Researcher: The target is a nucleoside diphosphate kinase regulator from an unclassified Brevundimonas, and the binder is a nanobody.

Target sequence: MSPRPKIYIGAADHDRLSRLVGDMPGAGVAGLLQQELDRAVVEPEGRPARGAPLYRWLHYVDGRSETPRRIQIVMPQDADIDAGKVSILSHVGAGLIGLAEGRTIAWTDPSGAERRLTLVRIEEPEDG

Starting nanobody: EVQLVESGGGLVQAGGSLRLSCVASGITDGLKIVAWYRQPPGNERDWVATIVKSWTYYADSVKGRFTVSRDNAKNTLYLQMNSLEPEDTATYYCWDLKRLIWGQGTLVTVSS

Here is the predicted structure of the unmutated complex.
């Protein structure tokens, strides 16, 4: 498997994330997110998500921790770590956005350590 | 050097069952975060199931029919496949997330 798998982002999420990062410098997390948005397969609204969308509960496994985590990826103003709501402008958020179940993304964190995340579940929408 | 070897593949009729094994050699700390993938003929490799500790996760297409399990004493990952369908025809691979290694694959052919 490629270390950079295809990602799938709904059109509405792609639009608002593109606006978010449009004027940001091309380095760090914003740079990572810009790269992911540029290569994403943009999907029409109204279909089941093939990749991790914003504001959906997700389960992922960190290669260094043997316990799955449950989070939502949210816009920065909605971030709340204690509630499991992780900003899109974090390495976890930017790394998981659009990732399909079973796919792995890797990056080097600010401390120089390699991080690997595998998305293992996109929960059903809460209103269904 | 760590190696993963799959076995148990073969030809089976629709509705049948198979159990795949993935044996790891050259490891001292056990299989930790491991998964099954499959590659149908002429297609990309698709995720099937992941096991980490006691947590198991399945692709929607196999949920309820496939069961992933692990025997740490034997360094072996298993995939029990029940109610097989022709769409399950693929080469099945095990994957170790921690070490980023693939097995060689085992072919499963489900005839109608």
């Amino acid at each position: 498997m490629s270390p950079r798998p295809k990602i799938y982002i709904g059109a509405a999420d792609h639009d608002r994330l593109s606006r978010l990062v449009g004027d940001m410098p091309g380095a760090g997390v914003a740079g990572l997110l810009q790269q992911e948005l540029d290569r994403a397969v943009v999907e029409p609204e109204g279909r089941p998500a093939r990749g991790a969308p914003l504001y959906r509960w997700l389960h992922y496994v960190d290669g260094r921790s043997e316990t799955p985590r449950r989070i939502q990826i949210v816009m920065p103003q909605d971030a709340d770590i204690d509630a499991g709501k992780v900003s899109i402008l974090s390495h976890v958020g930017a790394g998981l956005i659009g990732l399909a179940e079973g796919r792995t993304i890797a990056w080097t964190d600010p401390s120089g350590a390699e991080r690997r995340l595998t998305l293992v579940r996109i929960e059903e929408p809460e209103d269904g | 050097e760590v190696q993963l070897v799959e076995s148990g593949g073969g030809l089976v009729q629709a509705g049948g069952s198979l159990r795949l094994s993935c044996v790891a050699s050259g490891i001292t700390d056990g299989l930790k975060i491991v998964a099954w993938y499959r590659q149908p003929p002429g297609n990309e490799r698709d995720w099937v199931a992941t096991i980490v500790k006691s947590w198991t996760y399945y692709a929607d297409s196999v949920k309820g029919r496939f069961t992933v399990s692990r025997d740490n004493a034997k360094n072996t990952l298993y995939l029990q496949m029940n109610s097989l369908e022709p769409e399950d025809t693929a080469t099945y691979y095990c994957w170790d997330l921690k070490r980023l290694i693939w097995g060689q694959g085992t072919l499963v052919t489900v005839s109608s």

Where do they meet?

Modeller: On target strands carrying H59, V61, G102, R103, R116, T118, V120 and R121, and on neighboring loops, including the stretch from D62 to P68. Numbering is sequential along each chain, not an antibody scheme. Every structure and binding outcome here comes from computation, not experiment.

Researcher: The first trial is K53L, in CDR2, where the binder's lysine rests against the target's E66. What happens?

Modeller: Predicted binding is reduced, so the starting design remains the running best. The variant cannot be placed reliably, but losing a positive charge beside a glutamate may be the cost.

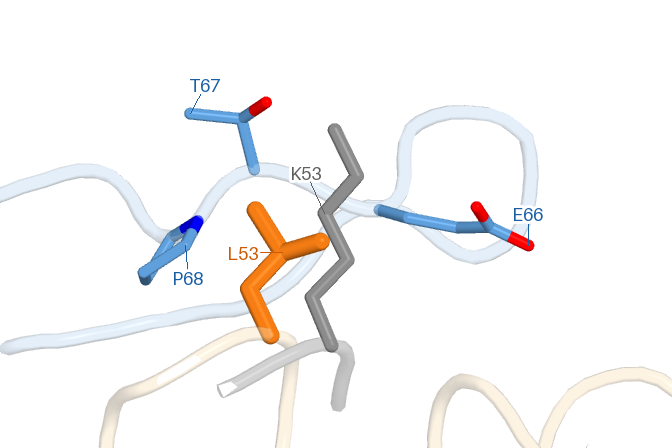
K53L beside target E66, T67 and P68, with the old side chain gray, the new one orange and target residues blue. Dashes in these pictures mark polar contacts in a single prediction; the text counts only contacts that most of the models share.

Researcher: What about T56I? That CDR2 threonine only grazes the target's R121.

Modeller: Predicted binding is unchanged, and threonine stays. No dependable pose emerges, though so marginal a contact probably leaves little to lose.

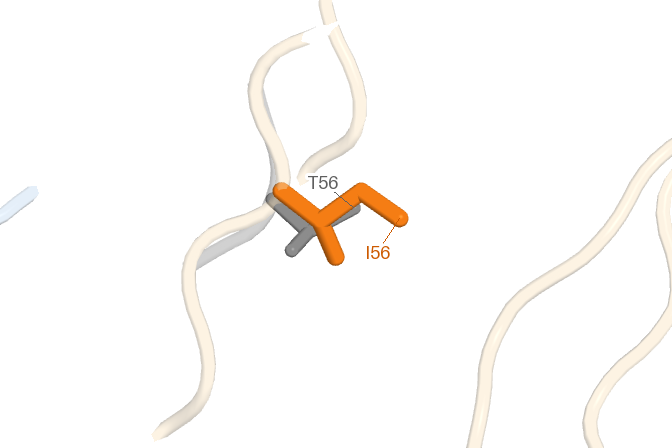
T56I, with no target residue near enough to draw.

Researcher: W55E replaces a CDR2 tryptophan lying against target T67 and P68. How does it fare?

Modeller: About the same in silico, and it is not kept. The glutamate's placement is uncertain, but the large ring appears dispensable in this design.

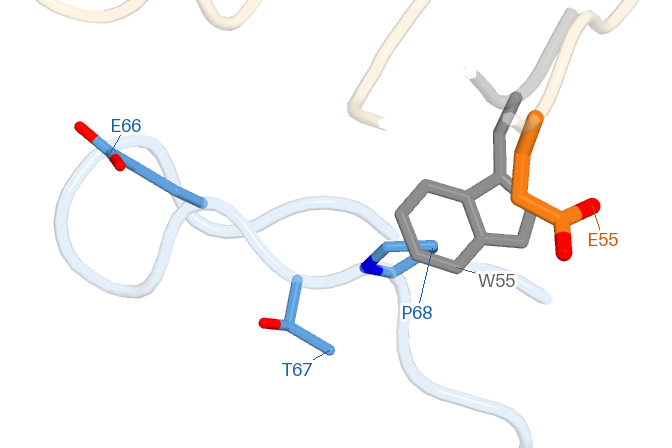
W55E near target E66, T67 and P68.

Researcher: And T56V, back at the threonine that brushes target R121?

Modeller: Predicted affinity holds level, so threonine remains. Valine makes no lasting contact with the target, which fits a peripheral position.

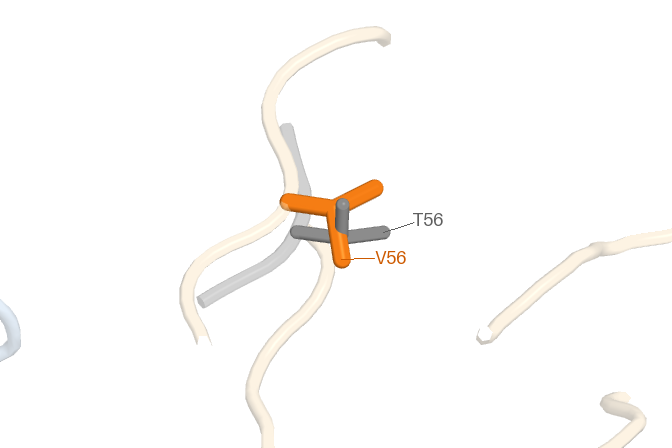
T56V, with no target residue within drawing range.

Researcher: The binder's Y57, in CDR2, touches target H59, P68, V120 and R121. What does Y57M do?

Modeller: It underperforms in silico and is dropped. Its binding geometry is unresolved; a flexible methionine may be a poor substitute for tyrosine's flat, hydroxyl-bearing ring.

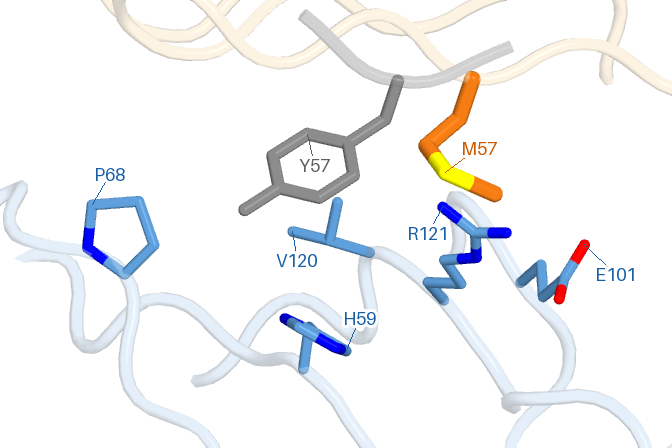
Y57M among target H59, P68, E101, V120 and R121.

Researcher: And Y57D, with those same tyrosine contacts at stake?

Modeller: Predicted affinity falls, and tyrosine stays. There is no trustworthy pose, but a short, charged aspartate would plausibly suit the target's nonpolar P68 and V120 poorly.

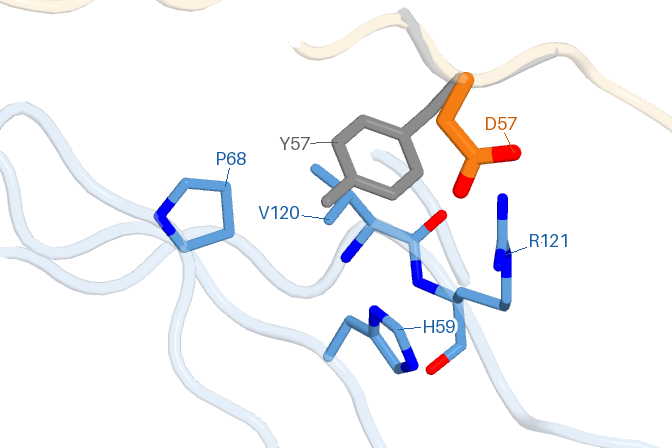
Y57D laid onto the earlier design's pose, with target H59, P68, V120 and R121.

Researcher: In CDR3, L100Q changes a leucine that leans on target R116. What is the result?

Modeller: Predicted binding is improved, making this the running best. Glutamine still lies against R116 and adds a hydrogen bond to it, so a polar amide is probably the better partner for that arginine.

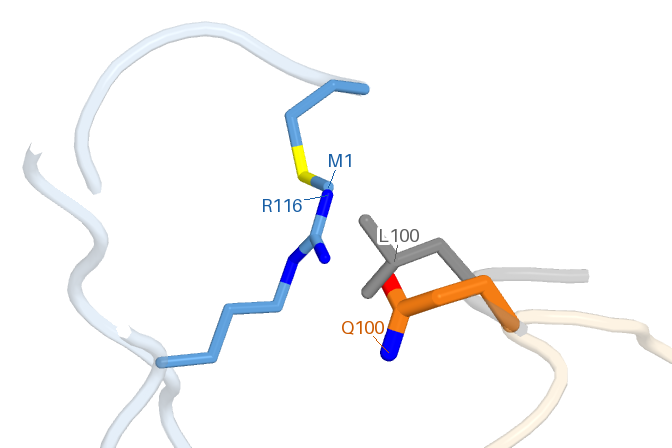
L100Q with target M1 and R116.

Researcher: On that design, CDR1's I33 contacts target V61. How does I33F compare?

Modeller: It is expected to be a weaker binder and is set aside. The ring may be awkward to accommodate in this version of the interface, though no reliable structure confirms that.

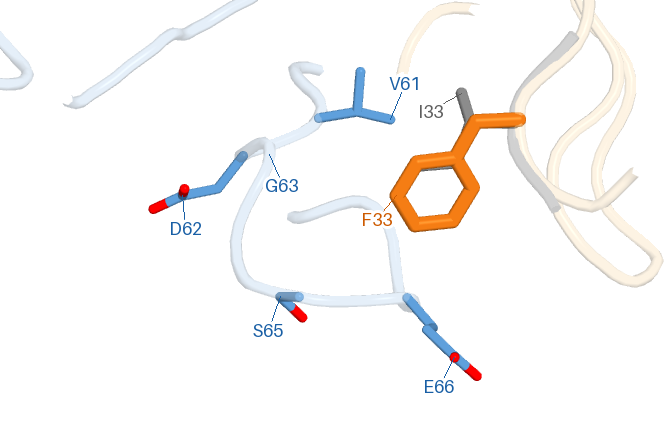
I33F near target V61, D62, G63, S65 and E66.

Researcher: The binder's Y57 now hydrogen-bonds to target H59, while still touching P68, V120 and R121. What about Y57I?

Modeller: Predicted affinity falls sharply, so the change is discarded. The pose is uncertain, but isoleucine has neither ring nor hydroxyl and presumably cannot reproduce those interactions.

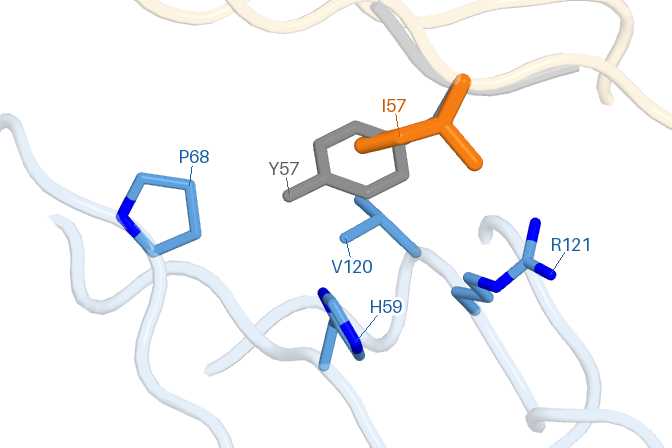
Y57I laid onto the earlier design's pose, beside target H59, P68, V120 and R121.

Researcher: T50F changes a CDR2 threonine that sits against target V120. What follows?

Modeller: It outperforms the running best in silico and is carried forward with L100Q. Phenylalanine reaches target G102 and T118 as well as V120, probably covering the strands more fully. Elsewhere, binder V52 trades target E66 for V61, and binder L97 picks up T118.

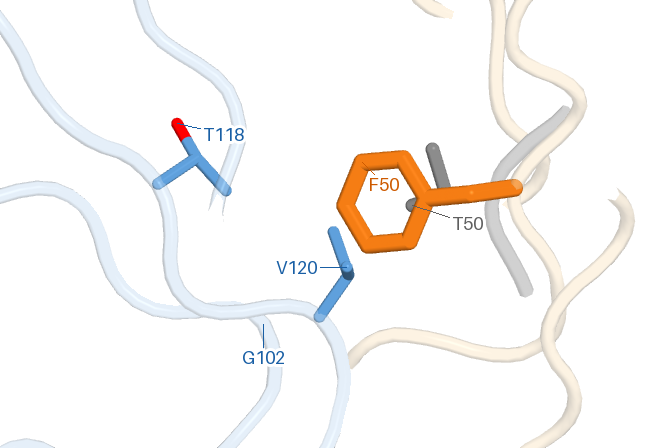
T50F against target G102, T118 and V120.

Researcher: So L97, in CDR3, now touches target V61 and T118. What does L97F do?

Modeller: Predicted affinity rises, and the change joins the running best. The ring keeps both contacts and adds target D62, G63 and R116. Target R121 also gains a hydrogen bond from the backbone of binder Y58 and a salt bridge with binder D60, so broader packing and altered seating may both help.

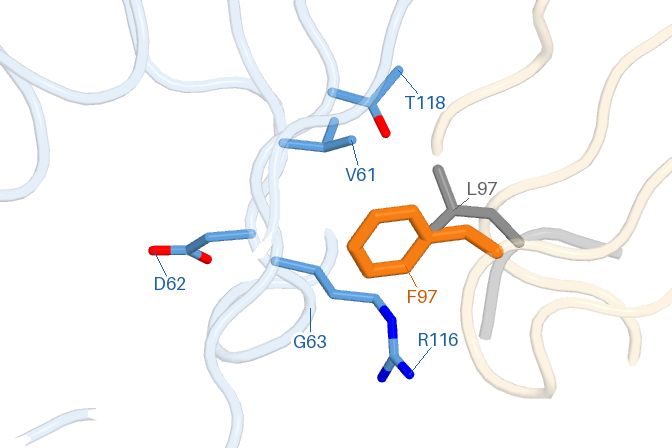
L97F among target V61, D62, G63, R116 and T118.

Researcher: I33F comes up again on this newer design, where the isoleucine still contacts target V61. How does it go?

Modeller: This time predicted binding is unchanged, and isoleucine stays. The ring touches target V61 and T118, and binder K53 gains a hydrogen bond to T67, but binder F97 loses V61. These shifts may cancel out. The same change can fare differently once its surroundings change.

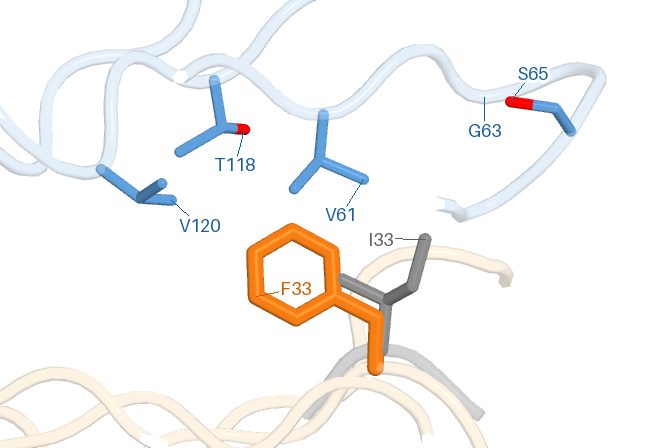
I33F with target V61, G63, S65, T118 and V120.

Researcher: What of Y57R, replacing the tyrosine that bonds to target H59 and lies against P68, V120 and R121?

Modeller: It is computed to be highly unfavorable and is rejected. No pose is convincing, but arginine likely forfeits tyrosine's fit and brings a positive charge close to R121.

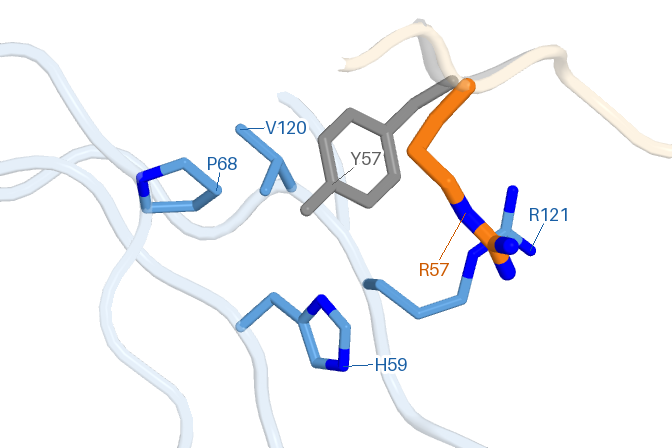
Y57R laid onto the earlier design's pose, near target H59, P68, V120 and R121.

Researcher: CDR1's K32 lies against target E66 and forms a salt bridge with it. What happens with K32H?

Modeller: Predicted affinity is about the same, so lysine is retained. Histidine touches E66 and hydrogen-bonds to it, and binder K53 gains contact with E66, which together may offset the lost bridge.

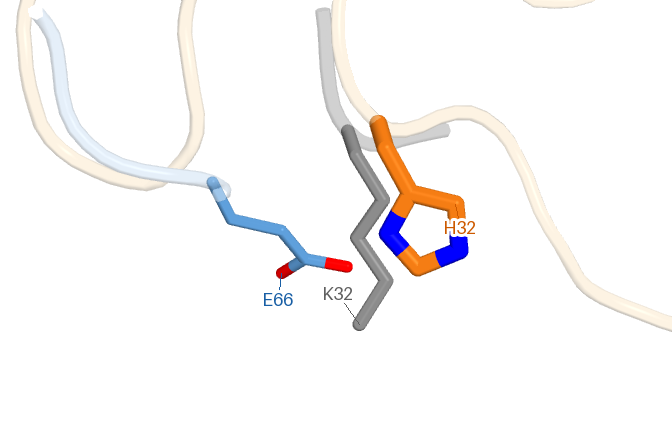
K32H beside target E66.

Researcher: Y57F removes just the hydroxyl from the tyrosine bonded to target H59. Does that matter?

Modeller: Predicted binding is greatly reduced, and tyrosine stays. Phenylalanine still touches target H59, P68, V120 and R121, but the hydrogen bond is gone. That points to the hydroxyl as crucial, consistent with every other replacement here doing worse.

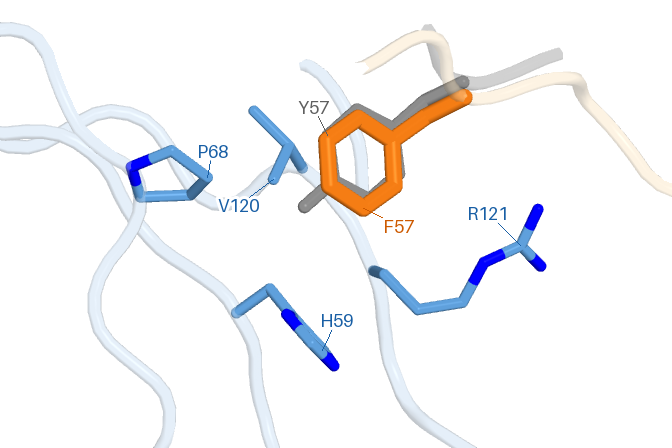
Y57F among target H59, P68, V120 and R121.

Researcher: I33L swaps the isoleucine on target V61 for its isomer. How does that compare?

Modeller: It is expected to be a much weaker binder and is dropped. Leucine still touches V61, while binder F97 loses it. That loss also accompanies the neutral I33F trial, so the contacts do not explain this drop.

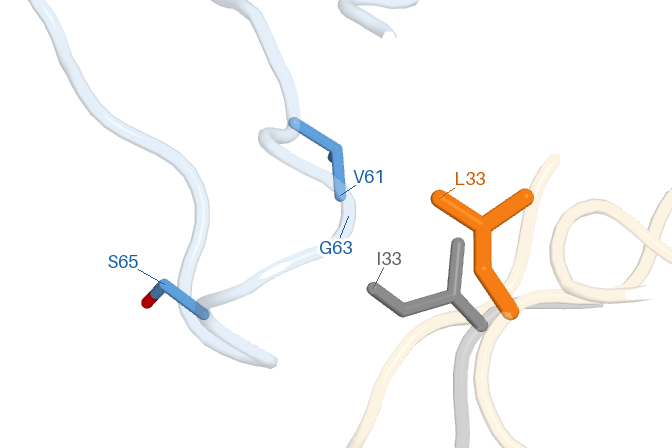
I33L near target V61, G63 and S65.

Researcher: F97Y adds a hydroxyl to the ring covering target V61, D62, G63, R116 and T118. What is the effect?

Modeller: It underperforms badly in silico, so phenylalanine remains. Tyrosine hydrogen-bonds to the backbone of target G63 and R116 but stops packing against R116, and binder Y58 and D60 lose their links to R121. Accommodating the hydroxyl may shift the binder at a cost the new bonds cannot repay.

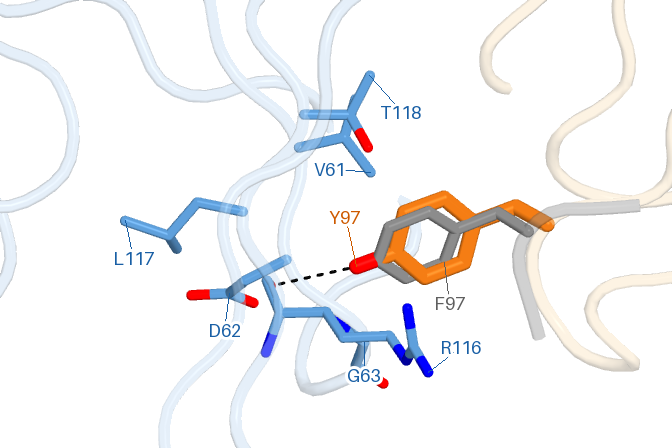
F97Y with target V61, D62, G63, R116, L117 and T118.

Researcher: And F50W, where the phenylalanine spans target G102, T118 and V120?

Modeller: Predicted affinity falls steeply, and the running best stands. The variant has no well-defined pose; tryptophan may simply be too large for the space.

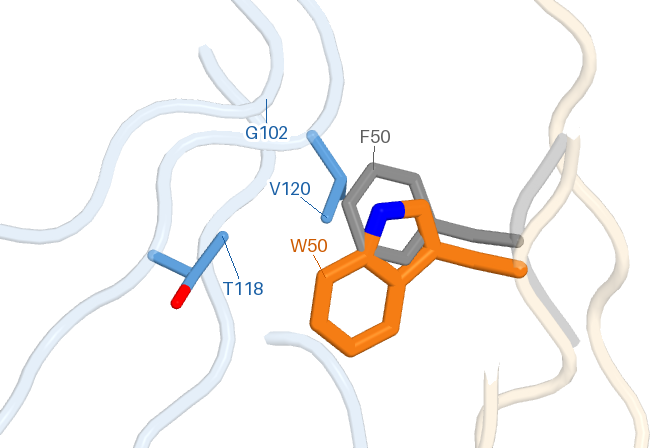
F50W beside target G102, T118 and V120.

Researcher: CDR2's V52 touches target V61, T67 and P68. What does V52I bring?

Modeller: It is computed to be favorable and is kept. Isoleucine holds on to V61 and P68 and exchanges T67 for V120, so its extra carbon probably fills out this nonpolar patch.

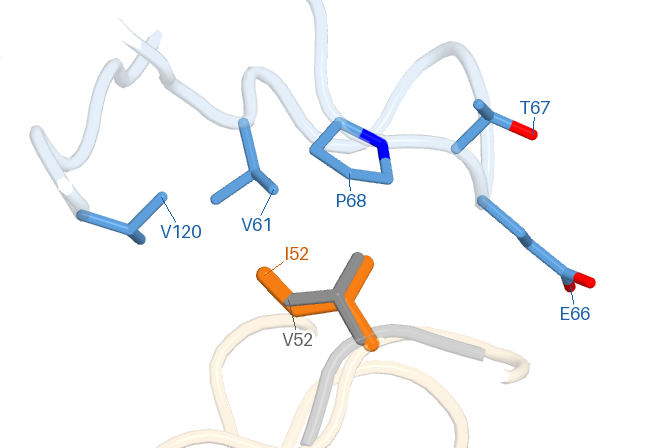
V52I among target V61, E66, T67, P68 and V120.

Researcher: Which design is best overall?

Modeller: The one combining T50F, V52I, L97F and L100Q. It is expected to be a far stronger binder than the start, and its interface is predicted with confidence.

Final nanobody: EVQLVESGGGLVQAGGSLRLSCVASGITDGLKIVAWYRQPPGNERDWVAFIIKSWTYYADSVKGRFTVSRDNAKNTLYLQMNSLEPEDTATYYCWDFKRQIWGQGTLVTVSS

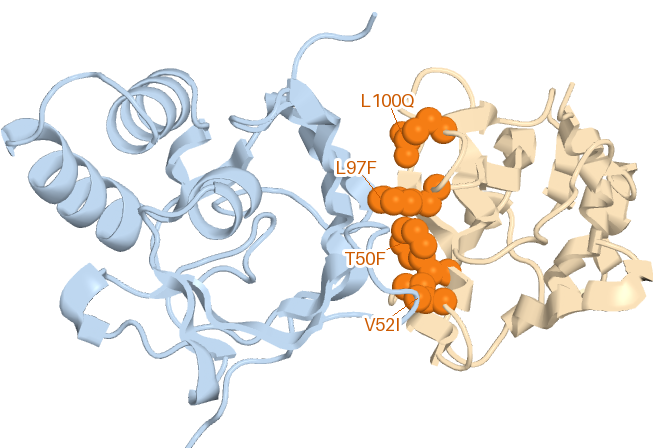
The final complex, with the target pale blue, the binder pale orange and side chains that differ from the start as orange spheres.

Researcher: What does this target want from a binder?

Modeller: The predictions favor closely fitted nonpolar cover over target V61, P68, T118 and V120, supplied by phenylalanines at binder positions 50 and 97 and isoleucines at 33 and 52. Around that patch they favor polar partners: above all tyrosine at 57 for target H59, then glutamine at 100 beside R116, and lysine or histidine at 32 for E66. Binder positions 55 and 56 tolerate the few changes tried.

They argue against replacing the binder's Y57, enlarging position 50 to tryptophan, adding a hydroxyl at 97, or putting leucine at 33 or 53. At the central positions, even a close chemical relative can lose much of the predicted affinity.